# Side-chain swaps in a nanobody against ribosomal protein bS6

The target is small ribosomal subunit protein bS6 from Ignavibacteria.

Target sequence: MSNNIYESAVLINAVLDDEQIQSQVSKIKDAITSNNGVIKEIEDWGRKRLAYPINKSKIGYYVFYRYEAQNTTIAKLERMFNLDEQILRYLTLKLDNNALEYLEQKKSEAAKKVEEEEKSNSPTEKQADSSDDKEQKDV

Starting nanobody, numbered sequentially: EVQLVESGGGLVQPGGSLTLSCAASGFTVSNYHMAWYRQAPGKKRELVAFIFYEGAPGYMDSVKGRFTISRDNAKNSVYLQMNSLRAEDTAVYYCAAVEDGNNDGSWGQGTLVTVSS

The predicted pose of the binder on its target:
């Protein structure tokens, strides 16, 4: 049921020239969309010297993708990444809905004057996606 | 149980430095990809830096050259060294771990960094 937000950091072999690298960037973009993903952001981080060699390469090209996709789609994408010899490493992270909600709540609370919380008794703090605002307290 | 606890946030002047820590329990950080994210007020959460489980780090362009992610396997912790801080670096910073196979993340509670001009 869930379209999740994923972020992938992909390390491309930087012995490729700029046109070949852009072709790899587009190939990955197309793989995401052809597996029913929706691209939200692509950011090229460029060539970087690696902290240590990966497959004898000391330089990589980093690209970042943020996209929406089904959780089953990620296995297919990562299999493609594994089979592509020009993709040296990848990291894909699913953004947790609870983390997103927590971030919004924490941001709101931190931005507001904390002194307003002292007496609220927080009658419906964390469990409060309840309909307590309607009629009863706990249901 | 897997837990991540961020610390080290605070108020700092522009141009200043701050070191964030992420202490992990319930798993070994060297077996996971680790990342730092941040979310500024009114903005979407964004990746800041990551480190592959083989130790190769990566950075968003907005922080490249100023931030350094590192890992201390003996302390089972990940760090974010933030230098040359700017007002736009103000955000809640979150540590995340990517688990095997499904890429579900484990997230910490966040630590607030405020850069006040």
């Amino acid at each position: 049921m869930s379209n999740n937000i994923y972020e992938s950091a992909v390390l491309i072999n930087a012995v490729l020239d700029d046109e070949q690298i852009q072709s790899q960037v587009s190939k990955i973009k197309d793989a995401i969309t052809s597996n029913n993903g929706v691209i939200k952001e692509i950011e090229d981080w460029g060539r970087k010297r690696l902290a240590y060699p990966i497959n004898k390469s000391k330089i990589g090209y980093y690209v970042f993708y943020r996209y929406e996709a089904q959780n089953t789609t990620i296995a297919k994408l990562e299999r493609m990444f594994n089979l592509d010899e020009q993709i040296l490493r990848y990291l894909t992270l699913k953004l947790d809905n609870n983390a997103l909600e927590y971030l919004e709540q924490k941001k709101s609370e931190a931005a507001k004057k904390v002194e307003e919380e002292e007496k609220s008794n927080s009658p419906t703090e964390k469990q409060a996606d309840s309909s307590d605002d309607k009629e009863q307290k706990d249901v | 149980e897997v837990q991540l606890v961020e610390s080290g946030g605070g108020l700092v002047q522009p141009g200043g430095s701050l070191t964030l820590s992420c202490a992990a329990s319930g798993f070994t950080v060297s077996n996971y990809h680790m990342a730092w994210y941040r979310q500024a007020p009114g903005k979407k959460r964004e990746l800041v830096a990551f480190i592959f489980y083989e130790g190769a780090p990566g950075y968003m362009d907005s922080v490249k050259g100023r931030f350094t992610i590192s890992r201390d396997n003996a302390k089972n912790s990940v760090y974010l060294q933030m230098n040359s801080l700017r007002a736009e670096d103000t955000a809640v910073y979150y540590c995340a771990a990517v688990e095997d196979g499904n890429n579900d993340g484990s997230w910490g509670q966040g630590t607030l960094v405020t850069v006040s001009s």

Every judgement of binding here rests on the interface of a predicted structure, so structures and outcomes alike are computed, not measured.

## 1. F50T/A96M

Binder F50, in CDR2, rests against target A9, W45, Y62 and L91, while binder A96, in CDR3, grazes target L93. Under F50T/A96M, predicted binding is worse, and the starting design remains the incumbent. No reliable pose emerges; either the lost ring or crowding by methionine could be responsible.

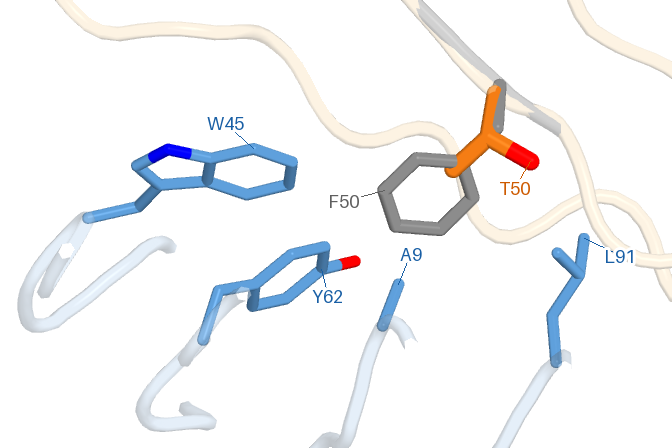
F50T on the earlier pose, with the old side chain gray, the new orange, and target A9, W45, Y62 and L91 blue. Throughout, dashed lines are the polar contacts of just the one model drawn; only those that persist from model to model count as bonds in the text.

## 2. H33D/G105L

Binder H33, in CDR1, contacts target L91, and binder G105, in CDR3, brushes target L93. With H33D/G105L, predicted binding moves downward. The variant cannot be placed confidently. A carboxylate beside leucine is plausibly costly, but neither swap is isolated.

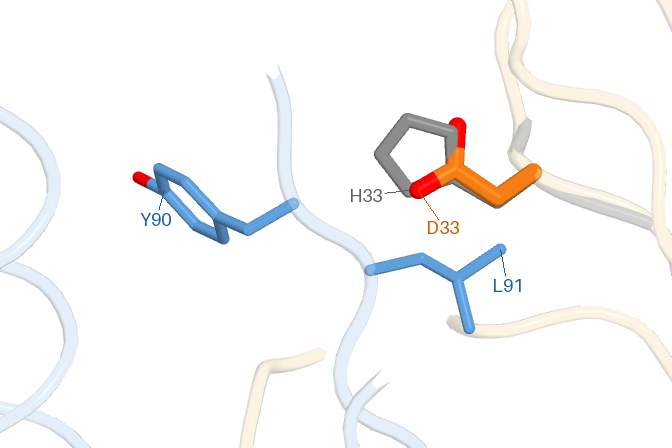
H33D on the earlier pose, beside target Y90 and L91.

## 3. A56I

Binder A56, in CDR2, only just reaches target Y52, I54 and Y62. A56I strengthens predicted binding, and this variant becomes the incumbent. The pose shifts, and isoleucine settles against target Y52 and I54, probably covering hydrophobic loop surface that a methyl group leaves exposed.

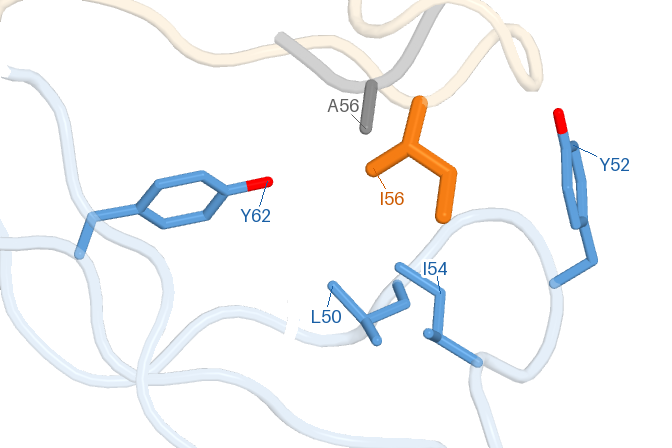
A56I with target L50, Y52, I54 and Y62.

## 4. G55P/G58R

The binder's CDR2 glycines G55 and G58 lightly touch target Y52 and Y62, respectively. Modelled engagement by the G55P/G58R variant wanes. In a different pose, proline has no steady contact, while arginine forms salt bridges with target E7 and E43, meets F64 and approaches the like-charged R66. The new bridges apparently fail to offset repulsion or a reshaped loop.

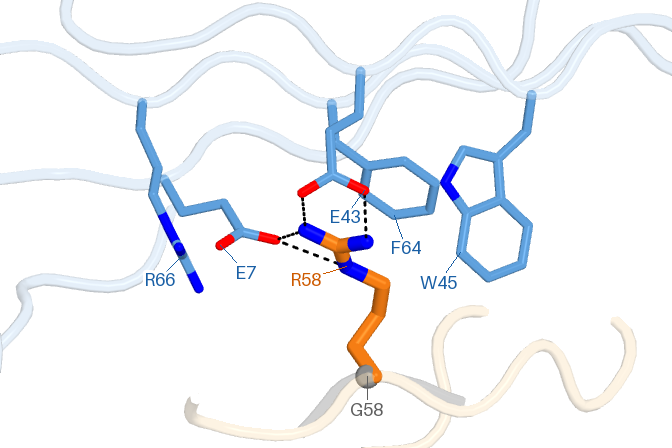
G58R with target E7, E43, F64 and R66, the old binder overlaid on the new pose.

## 5. F52Y/A97S

Binder F52, in CDR2, nestles among target L11, R89, Y90 and L91; binder A97, in CDR3, has no consistent partner. Under F52Y/A97S, predicted binding is far worse. No dependable pose results. The added tyrosine hydroxyl may be hard to bury, although serine could also contribute.

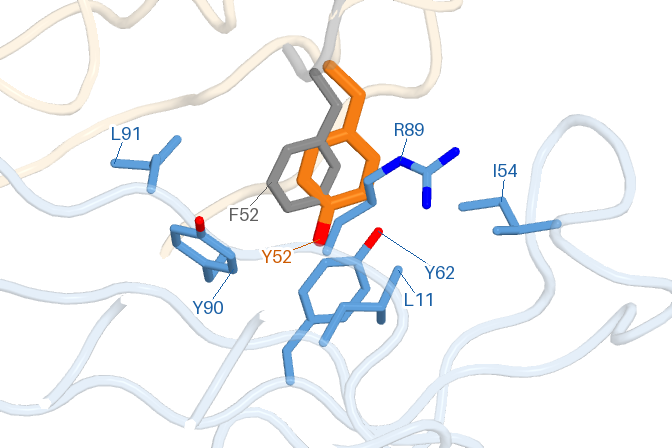
F52Y on the earlier pose, near target L11, R89, Y90 and L91.

## 6. F52S

F52S alone removes the binder ring that meets those same four target residues. Predicted binding moves sharply downward. The pose is uncertain, and small, polar serine presumably cannot replace the ring's broad nonpolar contact.

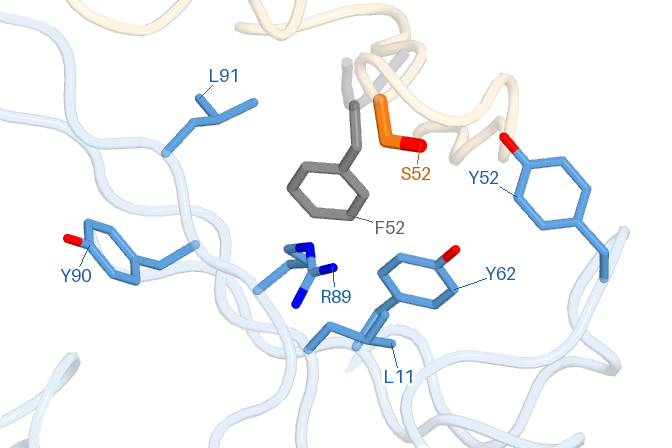
F52S on the earlier pose, near target L11, R89, Y90 and L91.

## 7. F50D

In the incumbent, binder F50 lies against target A9, Y62 and L91. F50D greatly weakens predicted binding. No convincing pose forms, probably because aspartate both removes packing and brings charge to a largely nonpolar surface.

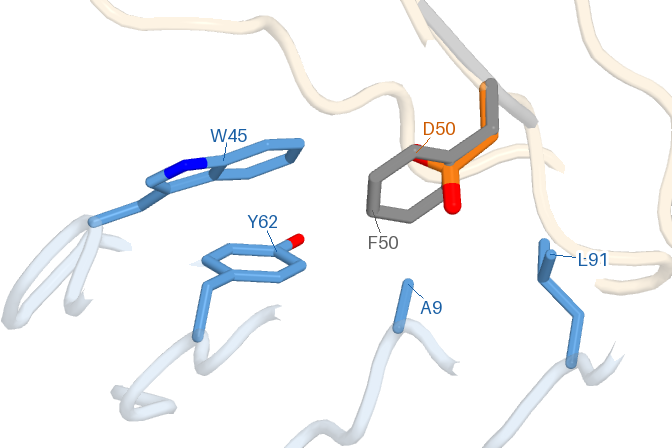
F50D on the earlier pose, facing target A9, W45, Y62 and L91.

## 8. N103M

Binder N103, in CDR3, touches target I74 and T92 and hydrogen-bonds to E78 and the T92 backbone; its own backbone bonds to that of target K94. Predicted engagement by the N103M variant falls steeply. The variant has no trustworthy pose, perhaps because methionine cannot reproduce the amide's hydrogen bonds.

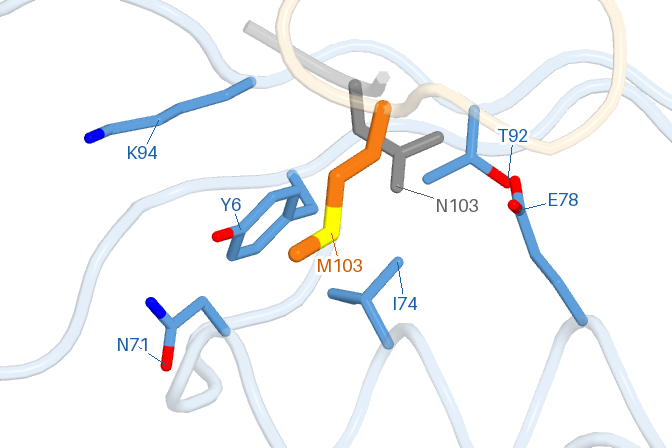
N103M on the earlier pose, with target I74, E78, T92 and K94.

## 9. D100N

Binder D100, in CDR3, makes no lasting target contact. Under D100N, predicted binding is better, and the swap joins A56I in the incumbent. Asparagine lies against target Y90 and hydrogen-bonds to it, while binder K64 loses its packing with target K48. A neutral amide may suit the neighbourhood of target E78 better than another acid.

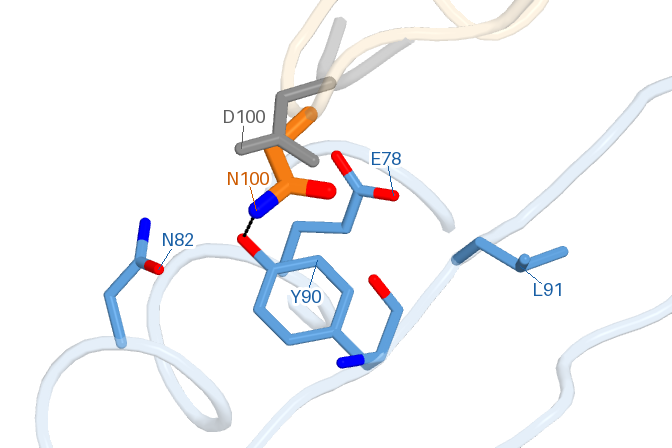
D100N with target E78, N82, Y90 and L91.

## 10. F50M/V98L

Binder F50 covers target A9, W45, Y62 and L91, and binder V98, in CDR3, meets target L93. For F50M/V98L, the direction of predicted binding is steeply downward. No reliable pose is found. Both swaps retain hydrophobicity, suggesting that shape also matters.

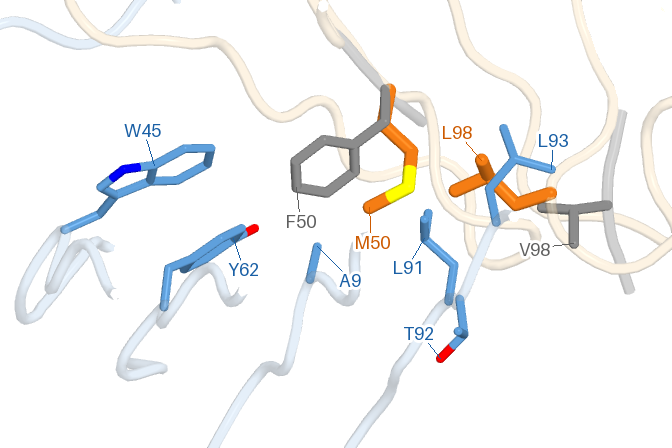
F50M/V98L on the earlier pose, with target A9, W45, Y62, L91 and L93.

## 11. N100Y

Binder N100 holds target Y90 through packing and a hydrogen bond. N100Y weakens predicted binding. Tyrosine bonds to target N82 instead, and the backbone of binder G101 loses a hydrogen bond to target E78. The larger side chain seems to give up more than it gains.

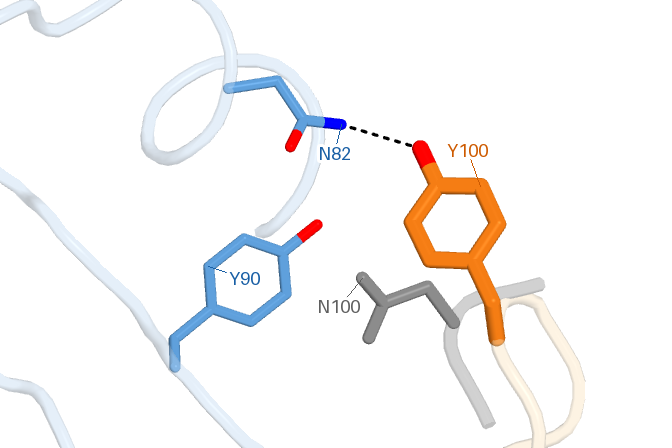
N100Y with target N82 and Y90, the old binder overlaid on the new pose.

## 12. F52I/G58M

Binder F52 contacts target L11 and R89 through L91, while binder G58 skims target Y62. Modelled engagement by the F52I/G58M variant drops sharply. Its placement is unresolved. Branched isoleucine may substitute poorly for a flat ring, or methionine may not fit where glycine does.

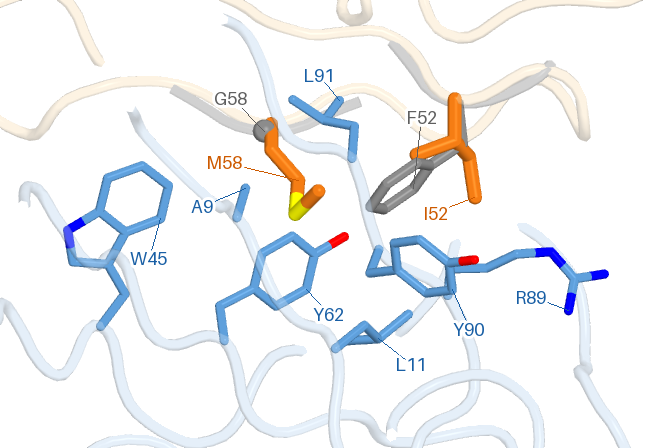
F52I/G58M on the earlier pose, with target L11, W45, Y62, R89 and L91.

## 13. P57A

Binder P57, in CDR2, hydrogen-bonds through its backbone to target Y62. Under P57A, predicted binding is essentially unaffected, and the incumbent keeps proline. The pose shifts but the bond survives, consistent with a contact that does not require the ring.

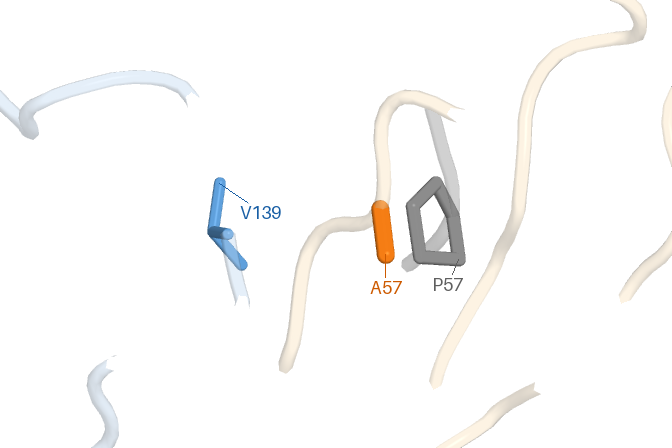
P57A with target V139.

## 14. H33P

Binder H33 now hydrogen-bonds to the backbone of target Y90 as well as touching L91. With H33P, predicted binding heads far downward. No credible pose remains. Proline cannot supply that side-chain bond and may also distort CDR1.

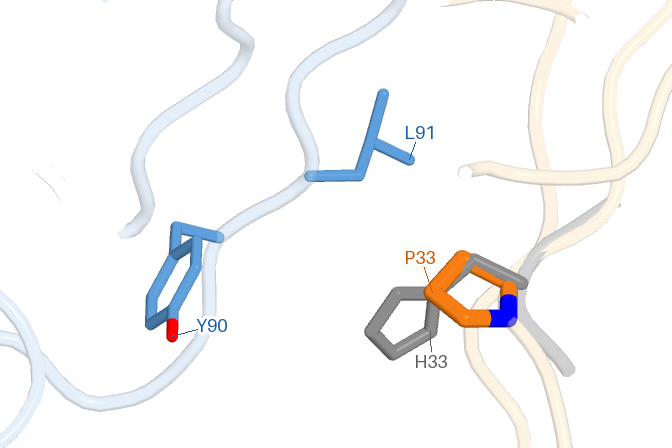
H33P on the earlier pose, beside target Y90 and L91.

## 15. F50M

F50M, now alone, replaces the binder ring spanning target A9, W45, Y62 and L91. The swap weakens predicted binding. In a shifted pose, methionine keeps all those partners except W45, and binder F52 loses target L11. A flexible chain appears only a partial substitute for the ring, and the larger loss in variant 10 suggests that V98L adds its own cost there.

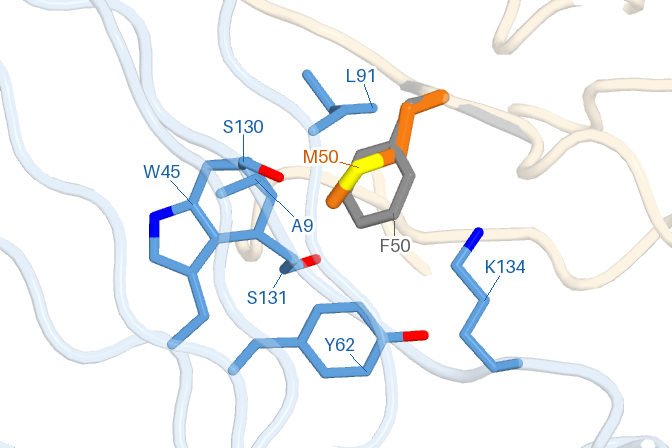
F50M with target A9, W45, Y62 and L91, the old binder overlaid on the new pose.

## 16. E54D/G105Q

Binder E54, in CDR2, lies against target R89 in a salt bridge, while binder G105 scarcely reaches target L93. Predicted engagement by the E54D/G105Q variant intensifies, making it the incumbent.

The pose shifts. Aspartate retains target R89 and adds packing and hydrogen bonds with target Y52. Glutamine lies along target L93 and K94, bonding to the K94 backbone. These gains apparently outweigh the lost contacts of binder N100 with target Y90 and binder G101 with target E78, though neither swap can be credited separately.

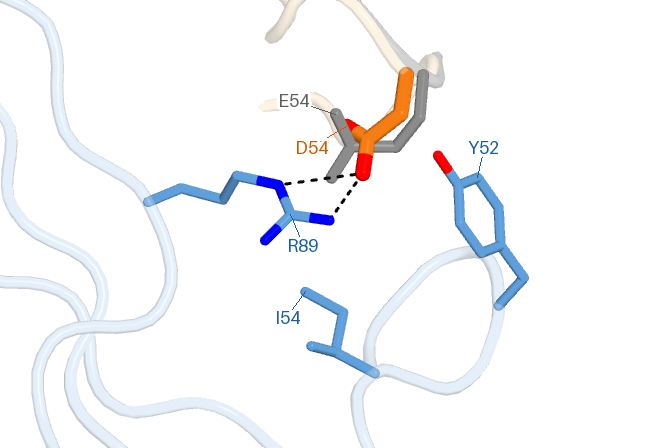
E54D with target Y52, I54 and R89.

## 17. V29I

Binder V29, in CDR1, has no persistent target contact. Under V29I, predicted binding is about the same, and the incumbent stands. Isoleucine also finds no steady partner, which probably explains the indifference.

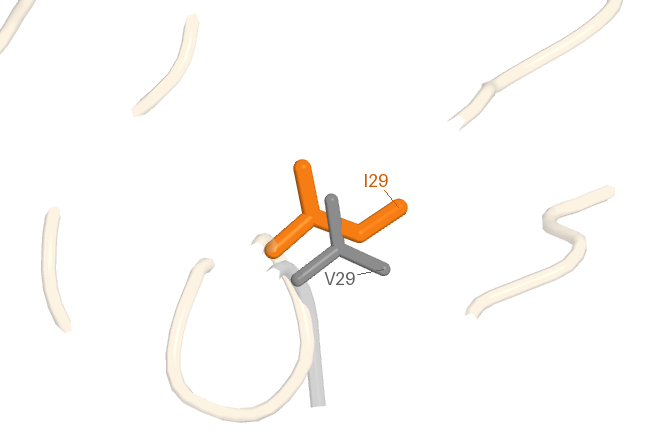
V29I, with no target residue close enough to draw.

## What the predictions favor

The best design carries E54D/A56I/D100N/G105Q. Its predicted binding is far better than that of the start, and its interface is modelled with moderate confidence.

Final sequence: EVQLVESGGGLVQPGGSLTLSCAASGFTVSNYHMAWYRQAPGKKRELVAFIFYDGIPGYMDSVKGRFTISRDNAKNSVYLQMNSLRAEDTAVYYCAAVENGNNDQSWGQGTLVTVSS

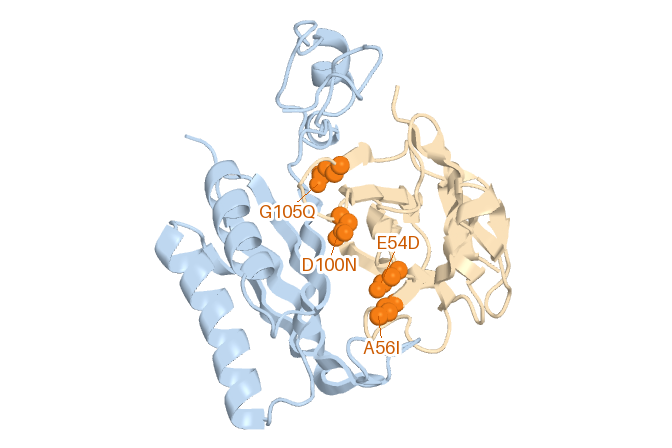
The final complex, with the target pale blue, the binder pale orange and side chains differing from the start as orange spheres.

The predictions favor aromatic residues over the target's strands: binder F50 against target A9, W45, Y62 and L91, binder F52 against target L11 and R89 through L91, and binder H33 bonding to the target's Y90 backbone. Binder Y37, A96, V98 and W107 together cover target L93 and L95, although Y37 and W107 are never varied.

Around this core, they favor a larger hydrophobic side chain at binder position 56, facing target L50, Y52 and I54. They also favor a short acid at binder position 54, beside target R89, combined with glutamine at 105. Asparagine is preferred among the residues tried at binder positions 100 and 103, though the final contacts do not explain why.

The predictions argue against replacing the phenylalanine rings at binder positions 50 and 52, especially with small polar or charged residues, and against proline at 33, tyrosine at 100 or methionine at 103. Replacing the binder's glycines at 55 and 58 also looks unfavorable, although that evidence comes only from paired swaps.